Antibody Fv designs against a bacterial anti-sigma factor antagonist

The target is a bacterial anti-sigma factor antagonist: MAVFQYSSTKHGGVTVIHIGGSLDAETSPKFDSKIKGEIDKGARKIVCNMAHLDYIASAGLGVLIAANDILSKQGGEIRLSAMNEKIKKIFKLLGFIRLFKLFESDQKAIDSFKGL

The starting Fv, numbered sequentially along its heavy (H:) and light (L:) chains, with target residues left unprefixed below: VH: QVQLTESGPGLVAPSQSLSITCTVSGFSHTFLFIHWVRQPPGKGLEWLVVILSKDVALYNSALKSRLSISKDNSKSQVFLKMNSLQTDDTAMYYCARMYFGDYWGQGTTLTVSS VL: DIELTQSPATLSVTPGDSVSLSCRASQSVRKELHWYQQKSHESPRLLIKYTNRLESGIPSRFSGSGSGTDFTLSINSVETEDFGMYFCQQDLFIGNTFGGGTKLEIK

Predicted starting complex, target first:
């Protein structure tokens, strides 16, 4: 059984999500439900920390893209933090680096929403 | 109820350009992950392109120089353009939404002939 | 690019037979391999997603197995409505490839 970890906290007006493990066909429905739940509860500015994410496939990428599209219509956005080199290589290879703003840390990503 | 409907010119002369439209109904959000797939008569399916966002698409590498995709959210439409048509571009052209469901249009036939 | 090779190209069977269709990928697609059915003059229809997950409304006589580079679609006791084309498809990183197809036809 594939392993996926999810937690969220709030830092002022920013929702910080930590994801870990693998995002594939078996685990991505849980991620989809969780992140859409955050949006339904009013989250608009989301930081997604990827430090402990070991693998992401099309199902997981799709959840991020779809959620970000929903947020963009509501004046919000997903920004990514702490992407490890393996995941960053996948994003660069596929040209997905342009879809999201990337930050070295949660705090830098949180700070990036100041001024919105 | 999500529905996809293709519309296009039907018959086009060689060297001309194709513009076909996918109209999406029954979907309340943006229509990310709209794909175009074609099928020459009696042949298999060939994936062409997917639109991921207004600024990002992934193209079949063999056809990338001739293809472009765009969308108009206010009209719920996705547009496929293909330049420099040849007779072997004759095919059924489908739009589809894969990934979050399995939705295919009925297809629109393009014939490239004098 | 990832290539998908389907075999056999044609499978001639009598209703009631059980069959297996093969799809081989040029490199690992993990479990991101899907199966479509296409009947004459119809749009493709998803049967199985992610190797072995049966799509809603698809009869249980269809099943899928495999991982990495070797995948199989199985049909227990073929019915007359099952004749047509079968395509495998991968979408490992959203970009797509279809196999060349297997035609399932009546003997």
């Amino acid at each position: 059984m594939a392993v996926f970890q999810y937690s969220s906290t709030k830092h002022g007006g920013v929702t910080v999500i930590h994801i870990g493990g693998s995002l594939d066909a078996e685990t991505s429905p849980k991620f989809d439900s969780k992140i859409k739940g955050e949006i339904d509860k009013g989250a608009r500015k989301i930081v997604c920390n990827m430090a402990h994410l070991d693998y992401i496939a099309s199902a997981g990428l799709g959840v991020l893209i779809a959620a970000n599209d929903i947020l963009s219509k509501q004046g919000g956005e997903i920004r990514l933090s702490a992407m490890n080199e393996k995941i960053k290589k996948i994003f660069k290879l596929l040209g997905f680096i342009r879809l999201f703003k990337l930050f070295e840390s949660d705090q830098k990503a949180i700070d990036s929403f100041k001024g919105l | 109820q999500v529905q996809l409907t293709e519309s296009g010119p039907g018959l086009v002369a060689p060297s001309q350009s194709l513009s076909i439209t996918c109209t999406v109904s029954g979907f309340s959000h943006t229509f990310l992950f709209i794909h175009w797939v074609r099928q020459p008569p009696g042949k298999g399916l060939e994936w062409l392109v997917v639109i991921l966002s207004k600024d990002v698409a992934l193209y079949n590498s063999a056809l990338k120089s001739r293809l472009s995709i765009s969308k108009d959210n206010s009209k719920s439409q996705v547009f496929l353009k293909m330049n420099s048509l040849q007779t072997d571009d004759t095919a059924m052209y489908y739009c589809a939404r894969m990934y979050f469901g399995d939705y295919w249009g009925q297809g629109t036939t393009l014939t490239v002939s004098s | 690019d990832i290539e998908l090779t389907q075999s056999p190209a044609t499978l001639s069977v009598t209703p009631g037979d059980s069959v297996s269709l093969s799809c081989r990928a040029s490199q690992s697609v993990r479990k991101e391999l899907h199966w479509y059915q296409q009947k004459s003059h119809e749009s493709p229809r998803l049967l199985i997603k992610y190797t072995n997950r049966l799509e809603s409304g698809i009869p249980s006589r269809f099943s899928g197995s495999g991982s990495g580079t070797d995948f199989t679609l199985s049909i227990n006791s073929v019915e007359t409505e099952d004749f047509g084309m079968y395509f495998c498809q991968q979408d490992l990183f959203i970009g797509n490839t279809f196999g060349g197809g297997t035609k399932l036809e009546i003997k």

All structures and binding effects described here are computed, not measured.

Grafting H:F33E and L:L92M onto the starting design loosens its predicted grip. H:Phe33 rests against Gly62 and Ile65 on a target helix, whereas glutamate finds no lasting partner, probably because this nonpolar surface offers a charge nothing. L:Met92 only grazes Tyr55, the backbone hydrogen bond from L:Leu92 to Ser58 goes, and the binder shifts.

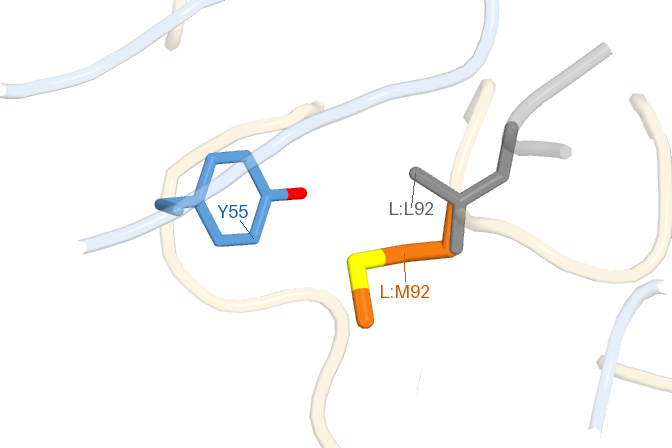
L:L92M near Tyr55, with the old side chain in gray, the new one in orange and the target in blue. The close-ups each come from a single predicted structure, whose polar contacts are dashed; the text goes by what most predictions agree on, which may be fewer bonds.

H:V56K with H:F100Y seems to diminish predicted affinity. In CDR-H2, lysine trades the valine's contact with Leu99 for Phe96, bringing a charge to a greasy patch. In CDR-H3, H:Tyr100 leaves Gly62 to hydrogen-bond with Asp32, but the binder moves and H:Thr30 loses Asp69 and Lys73.

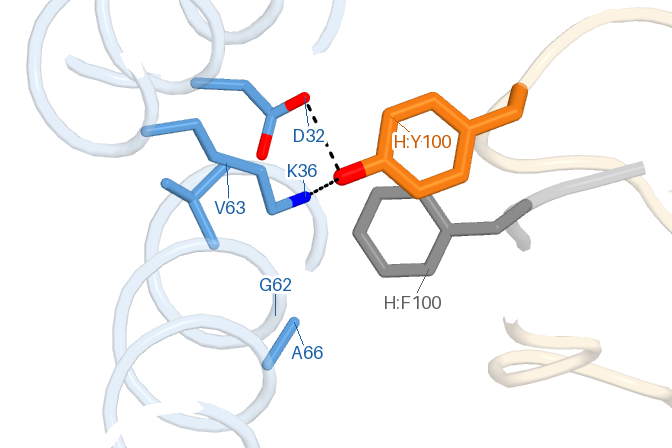
H:F100Y with Asp32, Lys36, Gly62 and Ala66.

The H:L32T, H:Y99L, L:R30K form is predicted to grip about as tightly as the start, and is not kept. The smaller heavy-chain residues only brush Asp69 and Ser58, respectively, while L:Lys30 stays against Tyr55 without the arginine's hydrogen bond. These contacts appear to tolerate some thinning.

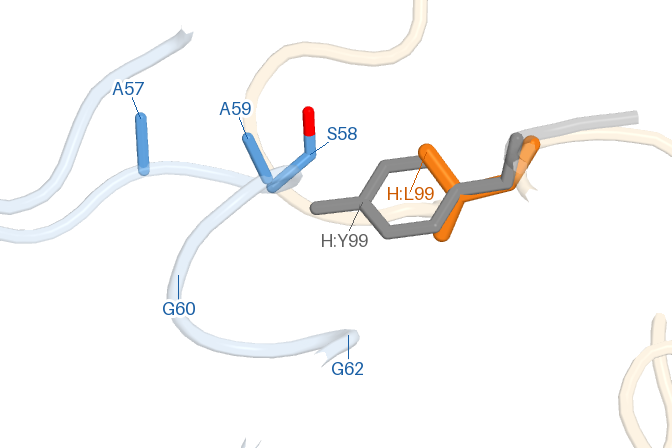
H:Y99L beside Ser58, Ala59 and Gly62.

Adding H:D55N, H:F100A and L:I94N greatly loosens the modelled grip. The mutant cannot be placed reliably, so its contacts are unknown. H:Asp55 was only marginally at Arg98, but H:Phe100 covered Gly62 and L:Ile94 lay against Ser58 and Phe96, making lost hydrophobic surface a plausible cause.

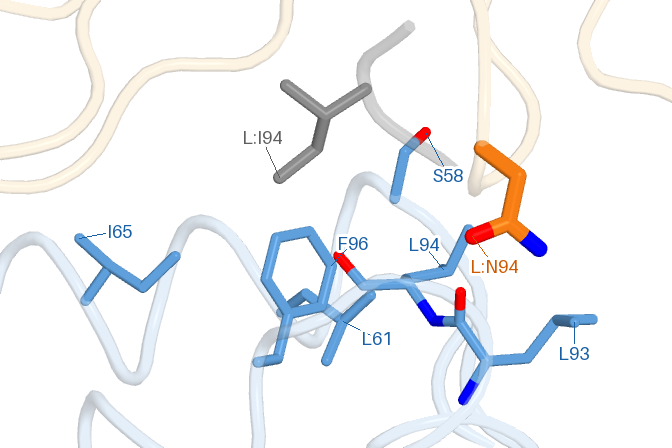
L:I94N laid onto the earlier pose, near Ser58, Leu61 and Phe96.

H:V56F with L:G95L seems to enhance predicted affinity, and this mutant becomes the running best. Where valine reached only Leu99, H:Phe56 spreads over Gly95, Phe96 and Leu99. In CDR-L3, L:Leu95 meets Leu94, where glycine had no consistent contact, and backbone hydrogen bonding to Ser58 passes from L:Leu92 to L:Phe93 and L:Ile94. Both substitutions cover more of the same hydrophobic patch, and either could be responsible.

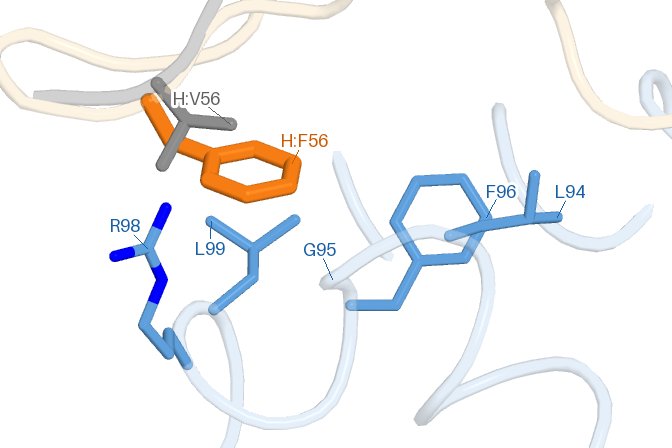
H:V56F against Gly95, Phe96 and Leu99.

The H:L32H, L:R30V form is predicted to grip less tightly than the running best. Histidine sits on Ala66 instead of Asp69, valine keeps the arginine's contact with Tyr55, and L:Phe93 loses Ala57. With other contacts gained nearby, the cause is unclear.

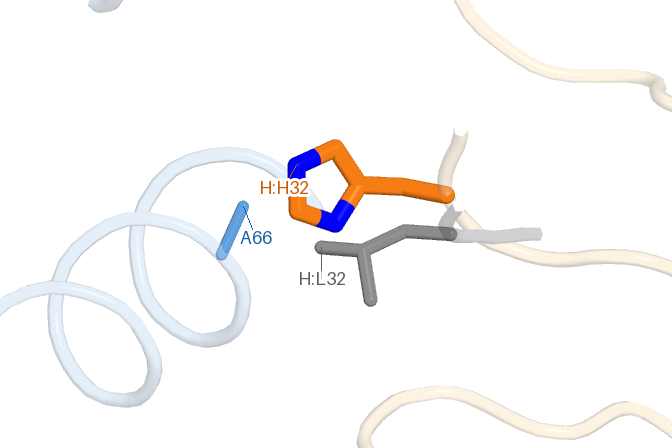
H:L32H near Ala66, with the old binder laid onto the new pose.

Grafting H:T30V and H:F33V onto the running best sharply loosens its computed grip. H:Thr30 lay against Asp69 and Lys73, and H:Phe33 against Gly62 and Ile65; the valines merely skim Asp69 and Ile65. CDR-H1 apparently no longer holds the helix, and L:Phe93 and L:Ile94 also lose their backbone bonds to Ser58.

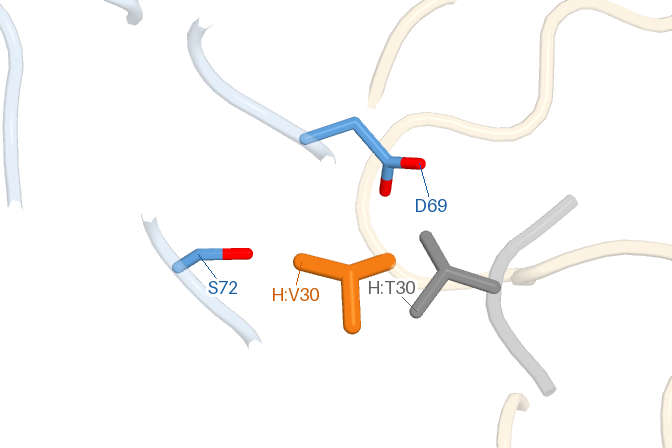
H:T30V near Asp69 and Ser72, with the old binder laid onto the new pose.

H:S53D with H:F56L seems to diminish predicted affinity severely. Leucine reaches the same Gly95, Phe96 and Leu99 as the ring, though presumably with less surface, while aspartate puts a charge where serine grazed the nonpolar Leu99. Those same backbone bonds to Ser58 disappear again.

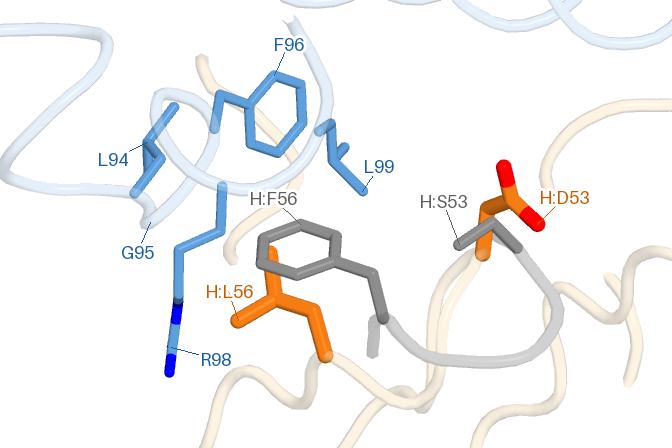
H:F56L and H:S53D near Gly95, Phe96, Arg98 and Leu99.

The H:Y99F, L:I94F form is predicted to grip more tightly, and is now the running best. H:Phe99 gives up the tyrosine's hydrogen bond to the Ala59 backbone and lies against Ala59 and Gly62. L:Phe94 keeps the isoleucine's hold on Ser58 and Leu61 and extends to Gly62. Glycine leaves a flat, open spot on a helix, which likely suits these rings, although their contributions cannot be separated.

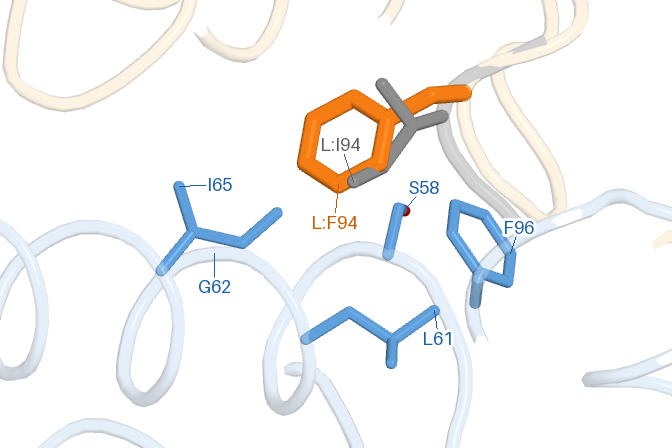
L:I94F against Ser58, Leu61 and Gly62.

Introducing H:L58D and L:D91N greatly loosens the predicted grip. H:Leu58 leaned on Phe96, and aspartate abandons it, as one might expect of a charge beside an aromatic ring. L:Asn91 keeps its backbone bond to Ser58 and adds a side-chain one, but H:Phe33 comes off Gly62 and H:Leu52 off Ile65.

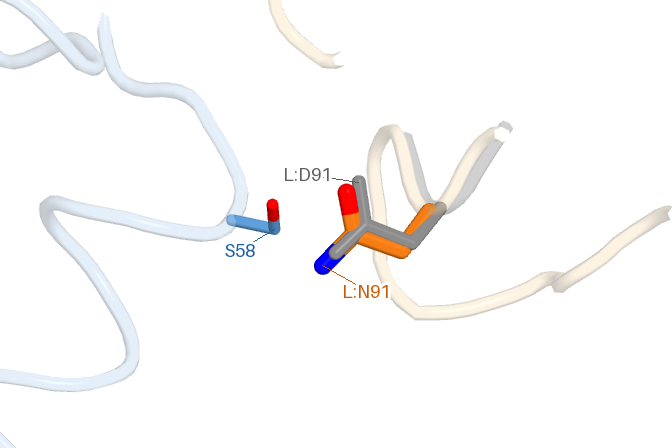
L:D91N beside Ser58.

The combination of L:L92T, L:F93L and L:L95I seems to enhance predicted affinity and is carried forward as the running best. L:Phe93 touched Ala57, Ile90 and Leu94; leucine lets go of Ile90, adds Leu61 and Phe96, and bonds to Ser58 through its backbone. The branched side chain may fit better between these hydrophobic residues. Positions L:92 and L:95 stay peripheral, though they could shape the loop, and L:Asp91 now bonds to Ser58 through its side chain.

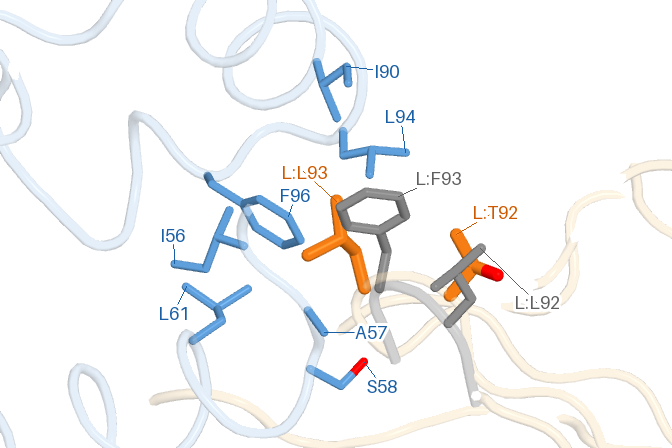
L:F93L and L:L92T near Ala57, Ser58, Leu61, Leu94 and Phe96.

The H:F56Y, L:D91Q, L:F94L form is predicted to grip far less tightly. Tyrosine keeps the ring's contacts and even hydrogen-bonds to the Leu94 backbone. However, L:Gln91 holds Ser58 by its backbone alone, and L:Leu94 exchanges Gly62 for Phe96, so the damage may lie in CDR-L3.

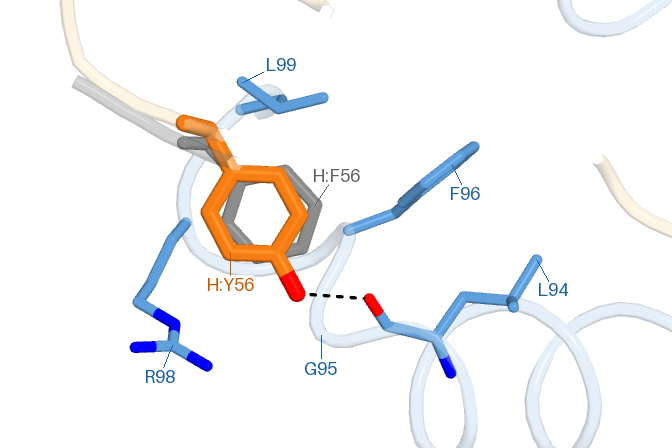
H:F56Y with Leu94, Gly95, Phe96, Arg98 and Leu99.

Grafting H:L52Y and L:E32K onto the running best markedly loosens its modelled grip. Tyrosine reaches beyond the leucine's Ile65 to Leu61 and Gly62, and lysine settles on Tyr55, which glutamate only brushed. Yet the binder is displaced, with H:Phe33 losing Ile65 and H:Phe56 losing Arg98, suggesting that the new ring crowds an occupied surface.

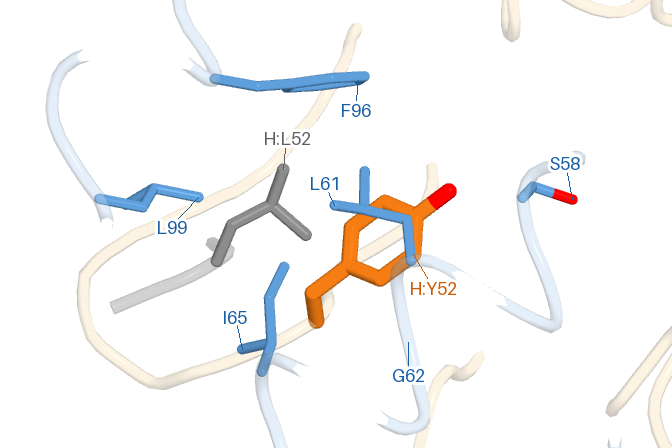
H:L52Y against Leu61, Gly62 and Ile65.

H:H29R with L:I95P seems to diminish predicted affinity greatly. The old residues only grazed Asp69 and Leu94, respectively, and the new ones make no persistent contact. The binder nevertheless repositions, pulling H:Phe33 off Ile65, perhaps because proline constrains the CDR-L3 backbone.

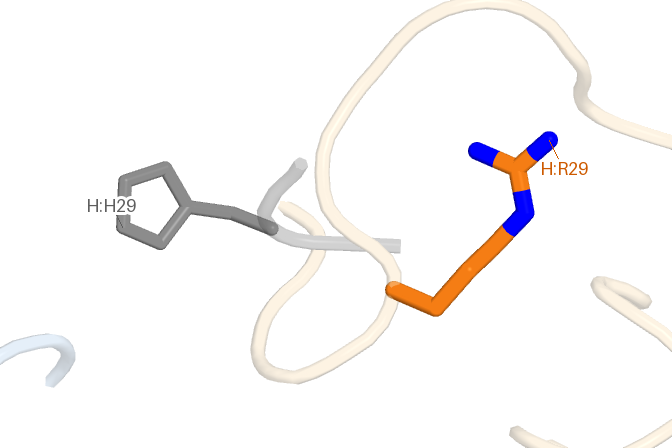
H:H29R, with the old binder laid onto the new pose and no target residue near enough to draw.

The L:D91N, L:F94I form is predicted to grip much less tightly. Asparagine bonds to Ser58 only through its backbone, and isoleucine falls short of Gly62. Between them, L:Leu93 loses Ala57, Leu61 and Phe96, so the loop's seating appears to depend on one or both positions.

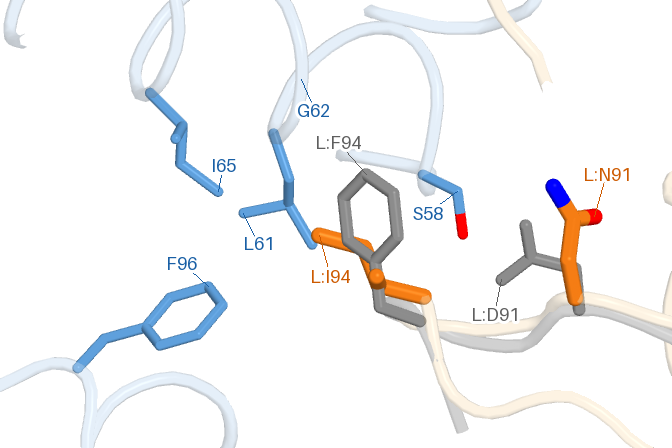
L:F94I and L:D91N near Ser58, Leu61 and Gly62.

Adding H:S53Y, H:F56W and L:D91S greatly loosens the computed grip. H:Tyr53 reaches Ile65, Asp69 and Leu99, far more than serine did, but the bulky tryptophan leaves Phe96 and Leu99 for Leu94, bonding to its backbone. L:Ser91 loses the hydrogen bond to Ser58. The new contacts apparently fail to repay those given up.

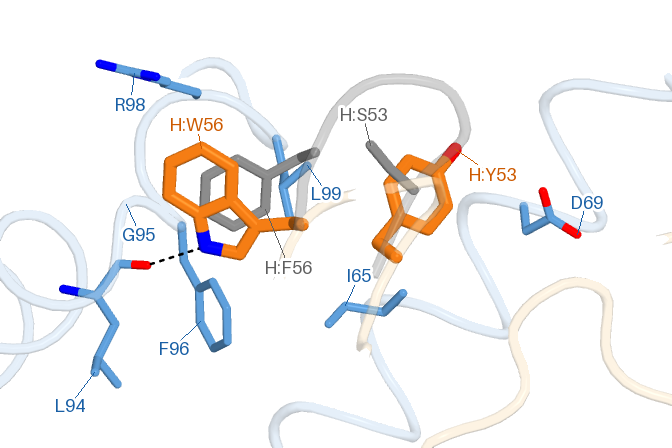
H:F56W and H:S53Y among Ile65, Asp69, Leu94, Gly95, Arg98 and Leu99.

H:H29A with L:F94V seems to diminish predicted affinity sharply. Alanine drops the histidine's faint touch on Asp69. Valine retains Ser58 and Leu61 but loses Gly62 and the backbone bond to Ser58, and the binder shifts. The missing ring is the likelier cause, since every replacement of L:Phe94 loses Gly62 and fares badly, though none is tested alone.

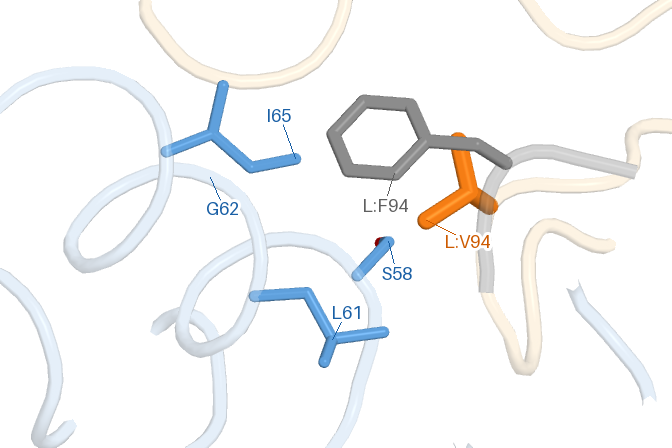
L:F94V near Ser58, Leu61 and Gly62.

The best design overall carries H:V56F, H:Y99F, L:L92T, L:F93L, L:I94F and L:G95I, and is predicted to bind far better than the start, with a confidently modelled interface: VH: QVQLTESGPGLVAPSQSLSITCTVSGFSHTFLFIHWVRQPPGKGLEWLVVILSKDFALYNSALKSRLSISKDNSKSQVFLKMNSLQTDDTAMYYCARMFFGDYWGQGTTLTVSS VL: DIELTQSPATLSVTPGDSVSLSCRASQSVRKELHWYQQKSHESPRLLIKYTNRLESGIPSRFSGSGSGTDFTLSINSVETEDFGMYFCQQDTLFINTFGGGTKLEIK

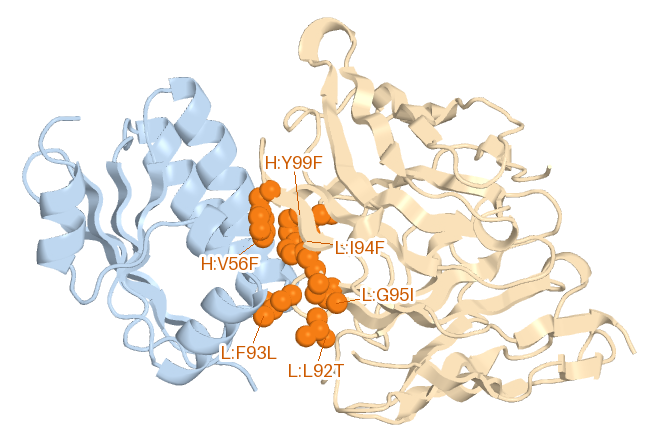
The final complex, with the target pale blue, the binder pale orange and side chains that differ from the start as orange spheres.

For this target, the predictions favor close hydrophobic cover of the helix from Ser58 to Ala66 and the adjoining patch from Leu94 to Leu99. They favor phenylalanines at H:33, H:99 and L:94 around Gly62, another at H:56 across Gly95, Phe96, Arg98 and Leu99, and one at H:100 by Asp32 and Ala66. Leucines suit the spaces between: L:93 at Leu61, Leu94 and Phe96, H:52 at Ile65, and H:58 at Phe96. Ser58 is the polar anchor, held by the side chain of L:Asp91 and the backbone of L:93 and L:94.

The predictions disfavor charges facing the nonpolar surfaces, smaller side chains in place of those rings, extra bulk at H:52 or beyond phenylalanine at H:56, replacement of L:Asp91, and proline at L:95. An added hydrogen bond seldom appears to make up for disturbed packing. Because every mutant combines substitutions, each single-position preference remains an inference.